# Reshaping a nanobody against a HicA-like toxin

The target is a HicA-like toxin: MPKRTEVIKKIEKAAKAHHMSFTIKRRGSNHDIYTLDGLMVPVGRHVEFTQRYAETVYKECETKLGKGWWR

The starting binder is a nanobody: QVQLQESGGGLVQAGGSLTLSCAVSGLTSDDNSVGWFRQAPGKEREFVAAISLALGVSYYTDSVKGRFTISRDNAKNTVFLQMNSLKPEDTAVYYCAAAENVLFSEIHREDKYQYWGQGTQVTVSS

Folding the sequences together gives this model.
């Protein structure tokens, strides 16, 4: 099961490779909202994600990072 | 077959509160969103609020932030819109809508919603 920190790091690394920023915009009780070069990306606050949830987060980033970037 | 049924509309004085409910049946995907849109007479229908069932996260148009709250029950069959501090400009027909396979970044887009309720009238008197 992917850890939240691993998901965030994977997005950060890909964003850096595309010369984009991936930074927190707003912290919430159940999720944080990150911004990926203007795109809002919600990320849950659980320590571990199901693979399906992690993939849902990665798919949110595809308009900026490319279709299938996370595979 | 997806069905949406709104309830809870009515007449309320400015500053008052109402809770709208949307009973949702027939959704088969985990990647669904449920949203509320509203249309005042002579105006285009506009986005109000939505919740991503896949991500468990909500999004609001700026004019309702801090006043409206969207939520769902534990059984995932009903979505609520709690409307506080109502203003006359909130007067509209409120529609519940559902979308399958919508991204959170697109959750505000009316054209992504495939299923619509019949609407419920909210009237805020001054």

Numbering runs sequentially along each chain, without an antibody scheme. All structures and binding effects here are model predictions, not experimental findings.

The nanobody sits across a target helix and neighbouring strands. From CDR2, Leu55 nestles among the target's Pro42, Tyr53, Thr56 and Glu60, Val57 meets its His31 and Pro42, and Tyr59 rests on its Met40. From CDR3, Leu103 lies against the target's Glu60, while Phe104 covers Pro42 and hydrogen-bonds to Glu60 through the backbone. In CDR1, Asp30 forms a salt bridge with the target's Arg52.

Substitutions are always in the binder. Each candidate is built from and compared with the parent, the best design so far.

## Leu59 and Ile104

The first candidate has leucine in place of Tyr59 and isoleucine in place of Phe104, and its predicted binding is weaker than the parent's. No reliable pose emerges. The aromatic rings that covered the target's Met40 and Pro42 are both gone, and smaller aliphatic groups may cover them poorly.

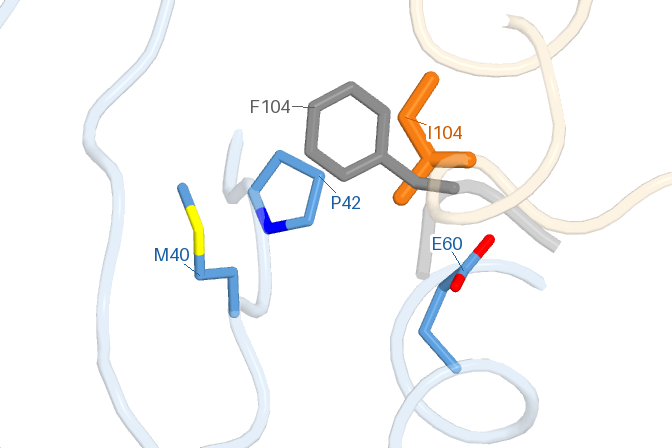
Isoleucine in place of Phe104 near the target's Met40, Pro42 and Glu60, with old side chains gray, new ones orange and target residues blue. Each close-up shows one of several predicted models, with close polar atoms joined by dashes; only those that persist from model to model count as bonds in the text.

## Phe55, Leu57 and Asp105

Should phenylalanine in place of Leu55, leucine in place of Val57 and aspartate in place of Ser105 be adopted, the target is expected to be held more weakly. The pose is uncertain. Larger side chains may crowd the target's Pro42, and aspartate could repel its Glu60, which the serine only grazed.

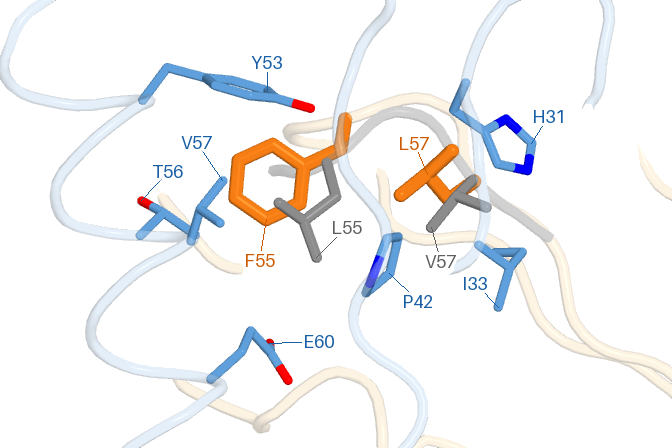
Phe55 and Leu57, overlaid on the parent's pose, near the target's His31, Pro42 and Tyr53.

## Asp55 and Ser103

Set against the parent, a candidate with aspartate in place of Leu55 and serine in place of Leu103 is predicted to bind less well. It finds no convincing position. Both leucines lay against the target's Glu60, so nonpolar contact is probably lost, and a negative charge beside that glutamate would be unwelcome.

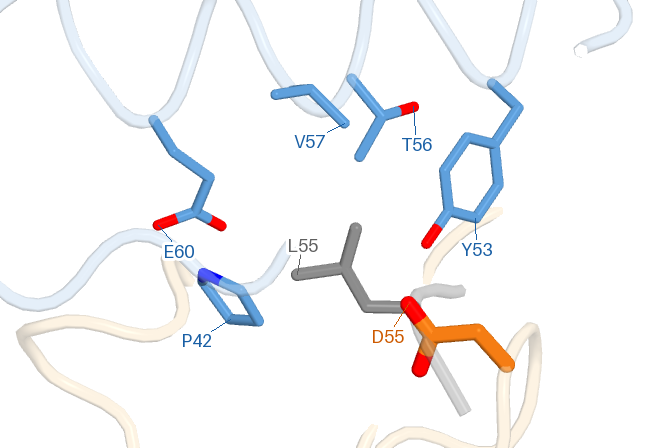
Asp55, overlaid on the parent's pose, near the target's Pro42, Tyr53 and Glu60.

## Ala57 and Ile104

With alanine in place of Val57 and isoleucine in place of Phe104, the nanobody loses predicted affinity. Both original side chains touched the target's Pro42. Shrinking them may leave it underpacked, though there is no dependable pose to confirm this.

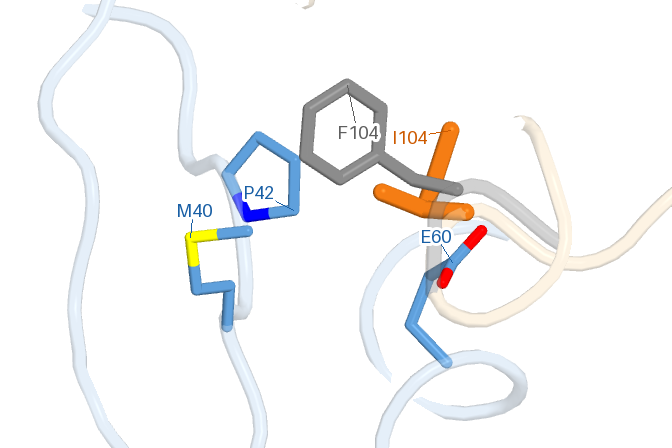
Ile104, overlaid on the parent's pose, near the target's Met40, Pro42 and Glu60.

## Ser54 and Arg56

Next come serine in place of Ala54 and arginine in place of Gly56, and computed binding is on par with the parent's. Serine, like alanine, only brushes the target's Tyr53 and Thr56. Arginine reaches the target's Val47, where glycine merely skimmed His31. Binder Leu55 trades packing on Tyr53 for a backbone hydrogen bond to it and contact with the target's Val57. These shifts apparently balance, and the parent stays.

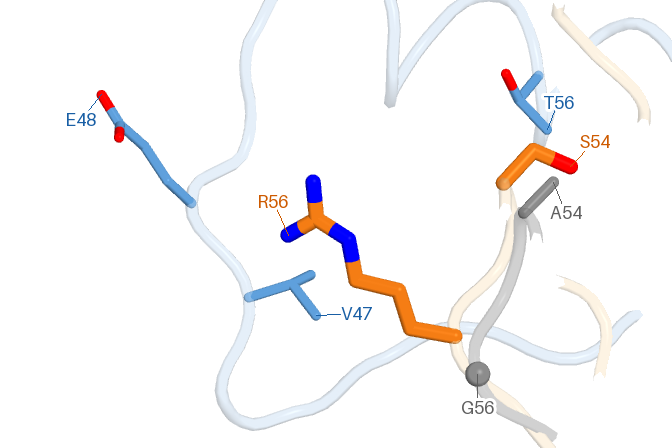
Ser54 and Arg56 with the target's Val47, Glu48 and Thr56.

## Glu30 and Ile104

Adopting glutamate in place of Asp30 and isoleucine in place of Phe104 should loosen the predicted hold on the target. The model cannot settle on a pose. Glutamate keeps the charge that paired with the target's Arg52, so suspicion falls on Ile104, now common to three weaker candidates but never tested alone.

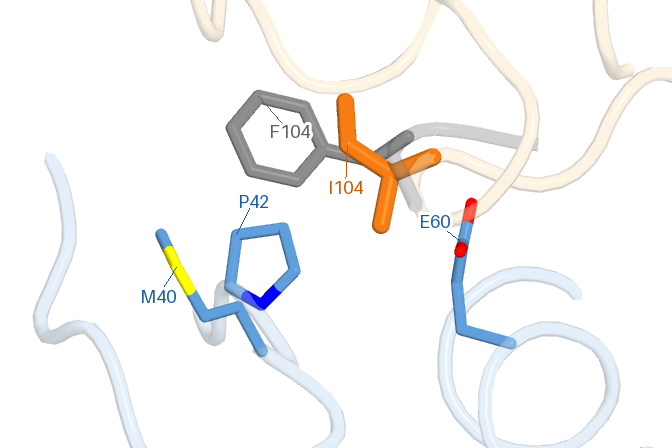
Ile104 near the target's Met40, Pro42 and Glu60.

## Ile56, Met103 and Trp104

Isoleucine in place of Gly56, methionine in place of Leu103 and tryptophan in place of Phe104 give modelled binding inferior to the parent's. Placement is unreliable. Tryptophan is aromatic but may not fit where phenylalanine met the target's Pro42 and Glu60, and either accompanying substitution could also contribute.

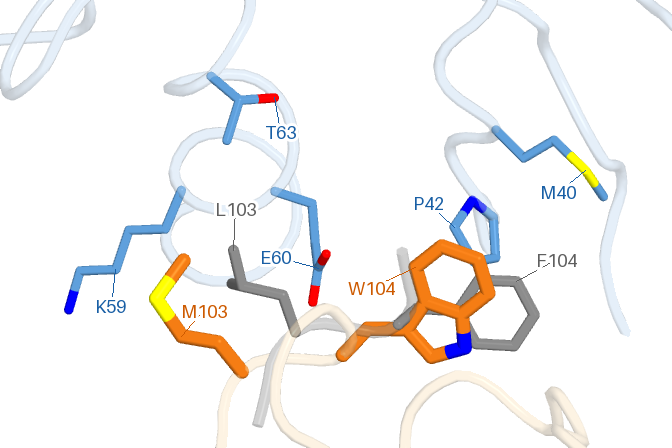
Trp104 and Met103 near the target's Met40, Pro42, Lys59 and Glu60.

## Ser55 and Tyr103

A candidate with serine in place of Leu55 and tyrosine in place of Leu103 is expected to lose affinity. No clear pose results. Serine is probably too small and polar to fill leucine's place between the target's Pro42 and helix, while tyrosine adds bulk by its Glu60.

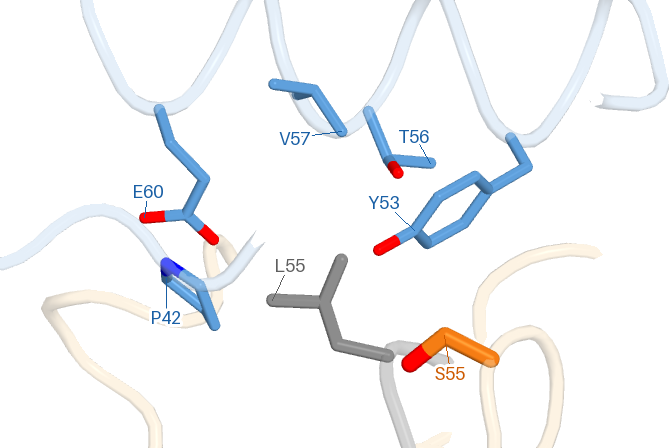
Ser55 near the target's Pro42, Tyr53, Thr56 and Glu60.

## Phe55 and Tyr104

Here phenylalanine in place of Leu55 joins tyrosine in place of Phe104, and predicted binding is weaker. The pose is again unresolved. Both positions bordered the target's Pro42 and Glu60, where there may be little room for an extra ring or hydroxyl.

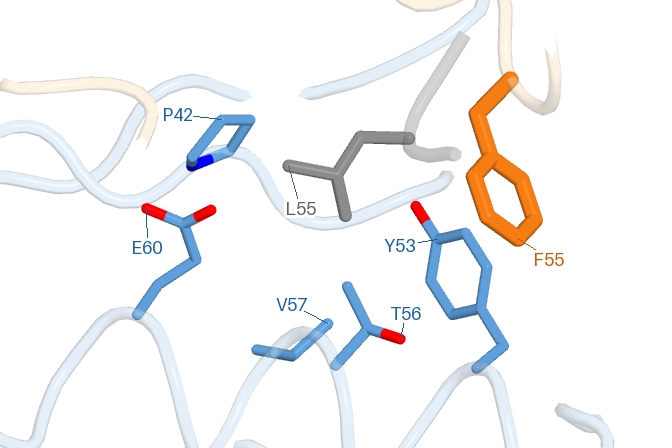
Phe55, overlaid on the parent's pose, near the target's Pro42, Tyr53 and Thr56.

## Ile54 and Ala57

With isoleucine in place of Ala54 and alanine in place of Val57, the target is predicted to be held more tightly. Isoleucine lies against the target's Arg52 and Thr56, plausibly using helix surface that alanine could hardly reach. Ala57 retains the contacts with the target's His31 and Pro42, and binder Leu55 gains a backbone hydrogen bond to Tyr53. Since Ala57 is tolerated here, its earlier pairing more likely suffered from Ile104. This candidate becomes the parent.

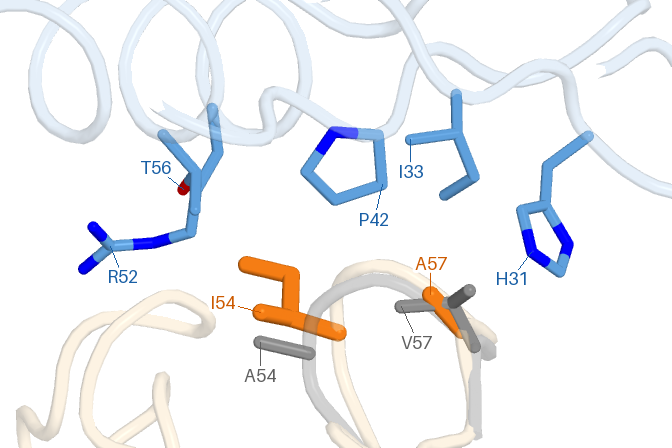
Ala57 and Ile54 with the target's His31, Pro42, Arg52 and Thr56.

## Thr54, Lys56 and Ala105

Measured against this parent by computation, threonine in place of Ile54, lysine in place of Gly56 and alanine in place of Ser105 give inferior binding. Threonine keeps contact with the target's Thr56 but loses Arg52, suggesting that a larger nonpolar group suits position 54. Lys56 and Ala105, like their predecessors, make only glancing contact.

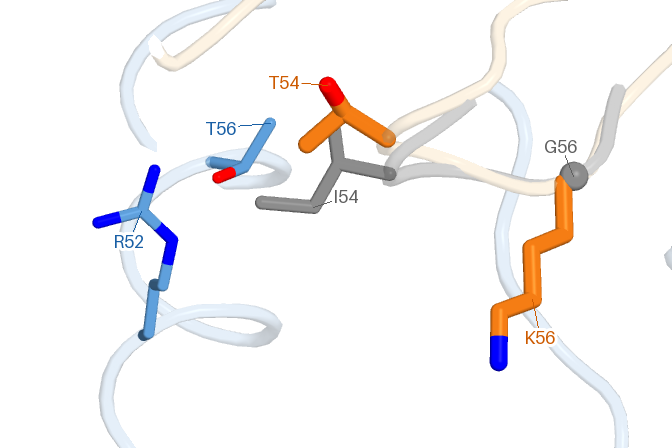
Thr54 and Lys56 with the target's Arg52 and Thr56.

## Ser30, His52 and Glu111

Serine in place of Asp30, histidine in place of Ser52 and glutamate in place of Asp111 bring a gain in predicted affinity. Ser30 gives up the salt bridge, but binder Ser29 forms a backbone hydrogen bond to the target's Arg52. His52 now brushes the target's Thr56 and Glu60, binder Leu55 reaches the target's Val57, and position 111 stays out of contact. No single substitution can be credited, and all three carry forward.

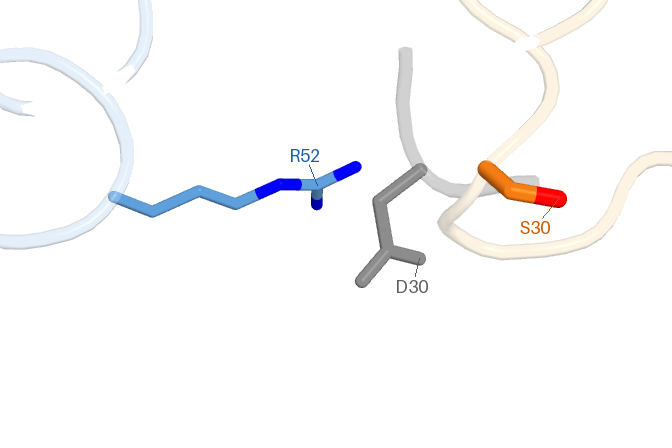
Serine in place of Asp30 with the target's Arg52.

## Gly53 and Arg110

This candidate has glycine in place of Leu53 and arginine in place of Glu110, and its computed binding is stronger than the parent's. Neither position has lasting target contact, before or after. However, binder Asp31 now forms a salt bridge with the target's Arg52, as the Ser29 hydrogen bond disappears. The effect seems indirect, perhaps through loop rearrangement. Both substitutions enter the parent.

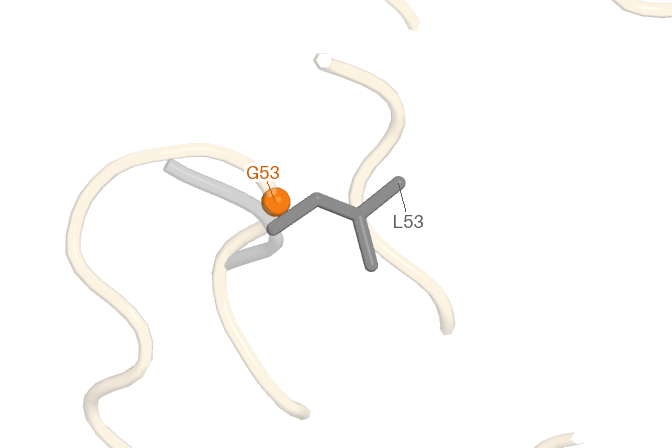
Glycine in place of Leu53, with no target residue near enough to draw.

## Phe54 and Ile55

Should phenylalanine in place of Ile54 and isoleucine in place of Leu55 be adopted, the predicted grip weakens greatly. Ile54 by now rests on the target's Tyr53 and Thr56; phenylalanine adds Arg52, and CDR3 gains contacts with the target's Ile33, Leu39 and Met40. Yet position 55 loses its hydrogen bond to Tyr53 and its packing on the target's Tyr53 and Val57. Isoleucine branches nearer the backbone and may fit this niche poorly, or Phe54 may displace it.

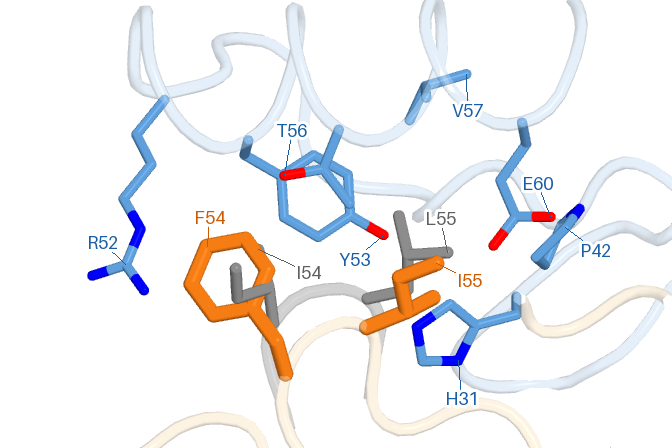
Ile55 and Phe54 with the target's Pro42, Arg52, Tyr53, Thr56 and Val57.

## Val57 and Arg103

Compared with the parent, valine in place of Ala57 and arginine in place of Leu103 yield poorer predicted binding. Arginine keeps contact with the target's Glu60, adding a salt bridge to Glu62 and a hydrogen bond to the Lys59 backbone. Valine touches the same residues as alanine, but binder Leu55 loses the target's Val57. That packing may matter more than the new polar bonds, which must compete with water.

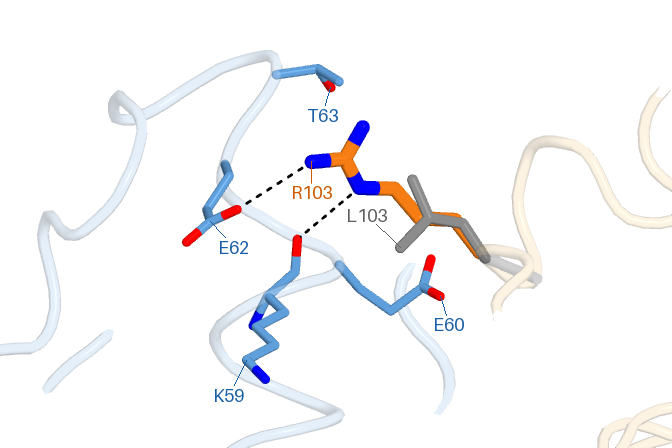
Arg103 with the target's Lys59, Glu60, Glu62 and Thr63.

## Met34 and Lys101

With methionine in place of Val34 and lysine in place of Asn101, the nanobody is expected to keep about the same affinity. Neither position engages the target consistently in either design, and the parent stays.

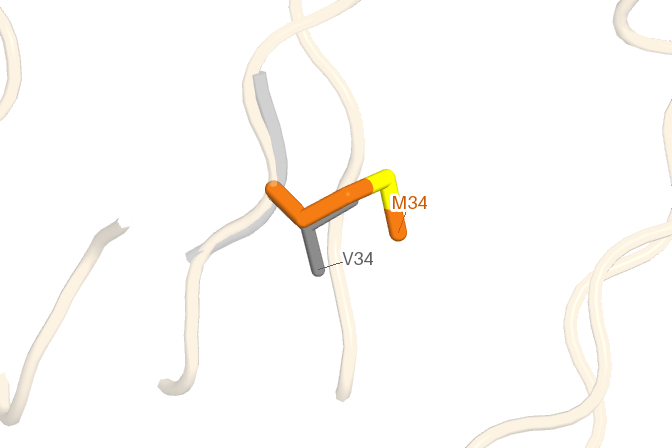
Methionine in place of Val34, with no target residue near enough to draw.

## The resulting design

The best design carries Ser30, His52, Gly53, Ile54, Ala57, Arg110 and Glu111. Its interface is confidently modelled, and its predicted binding is far stronger than at the start.

Its sequence is: QVQLQESGGGLVQAGGSLTLSCAVSGLTSSDNSVGWFRQAPGKEREFVAAIHGILGASYYTDSVKGRFTISRDNAKNTVFLQMNSLKPEDTAVYYCAAAENVLFSEIHRREKYQYWGQGTQVTVSS

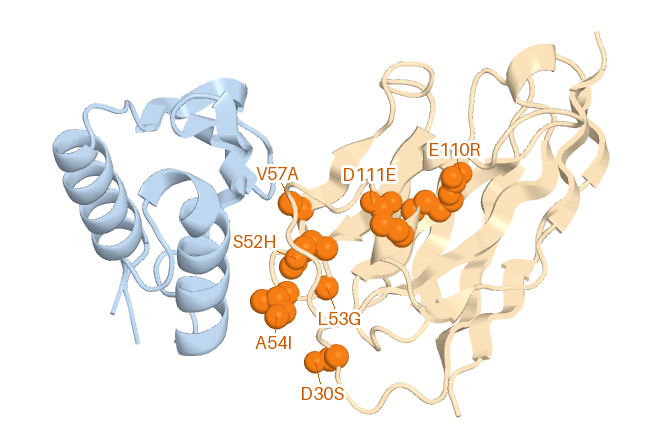
The final complex, with the target pale blue, the binder pale orange and side chains that differ from the start as orange spheres.

## What this target wants

The predictions favor a snug, largely nonpolar CDR2. Leucine at 55 fits among the target's Pro42, Tyr53, Thr56, Val57 and Glu60, with backbone hydrogen bonds to His31 and Tyr53. It is best accompanied by isoleucine at 54 against the helix, a small alanine at 57 over His31 and Pro42, and tyrosine at 59 on Met40.

In CDR3, they favor leucine at 103 against the target's Glu60 and phenylalanine at 104 on its Pro42, with positions 104 and 105 making backbone hydrogen bonds to Glu60. In CDR1, aspartate at 31 complements the target's Arg52.

Avoid replacing Leu55, Leu103 or Phe104: every candidate that does so has weaker predicted binding, although none changes them alone. Above all, the models argue against extra bulk or polar bonds that come at the expense of the fit around Leu55.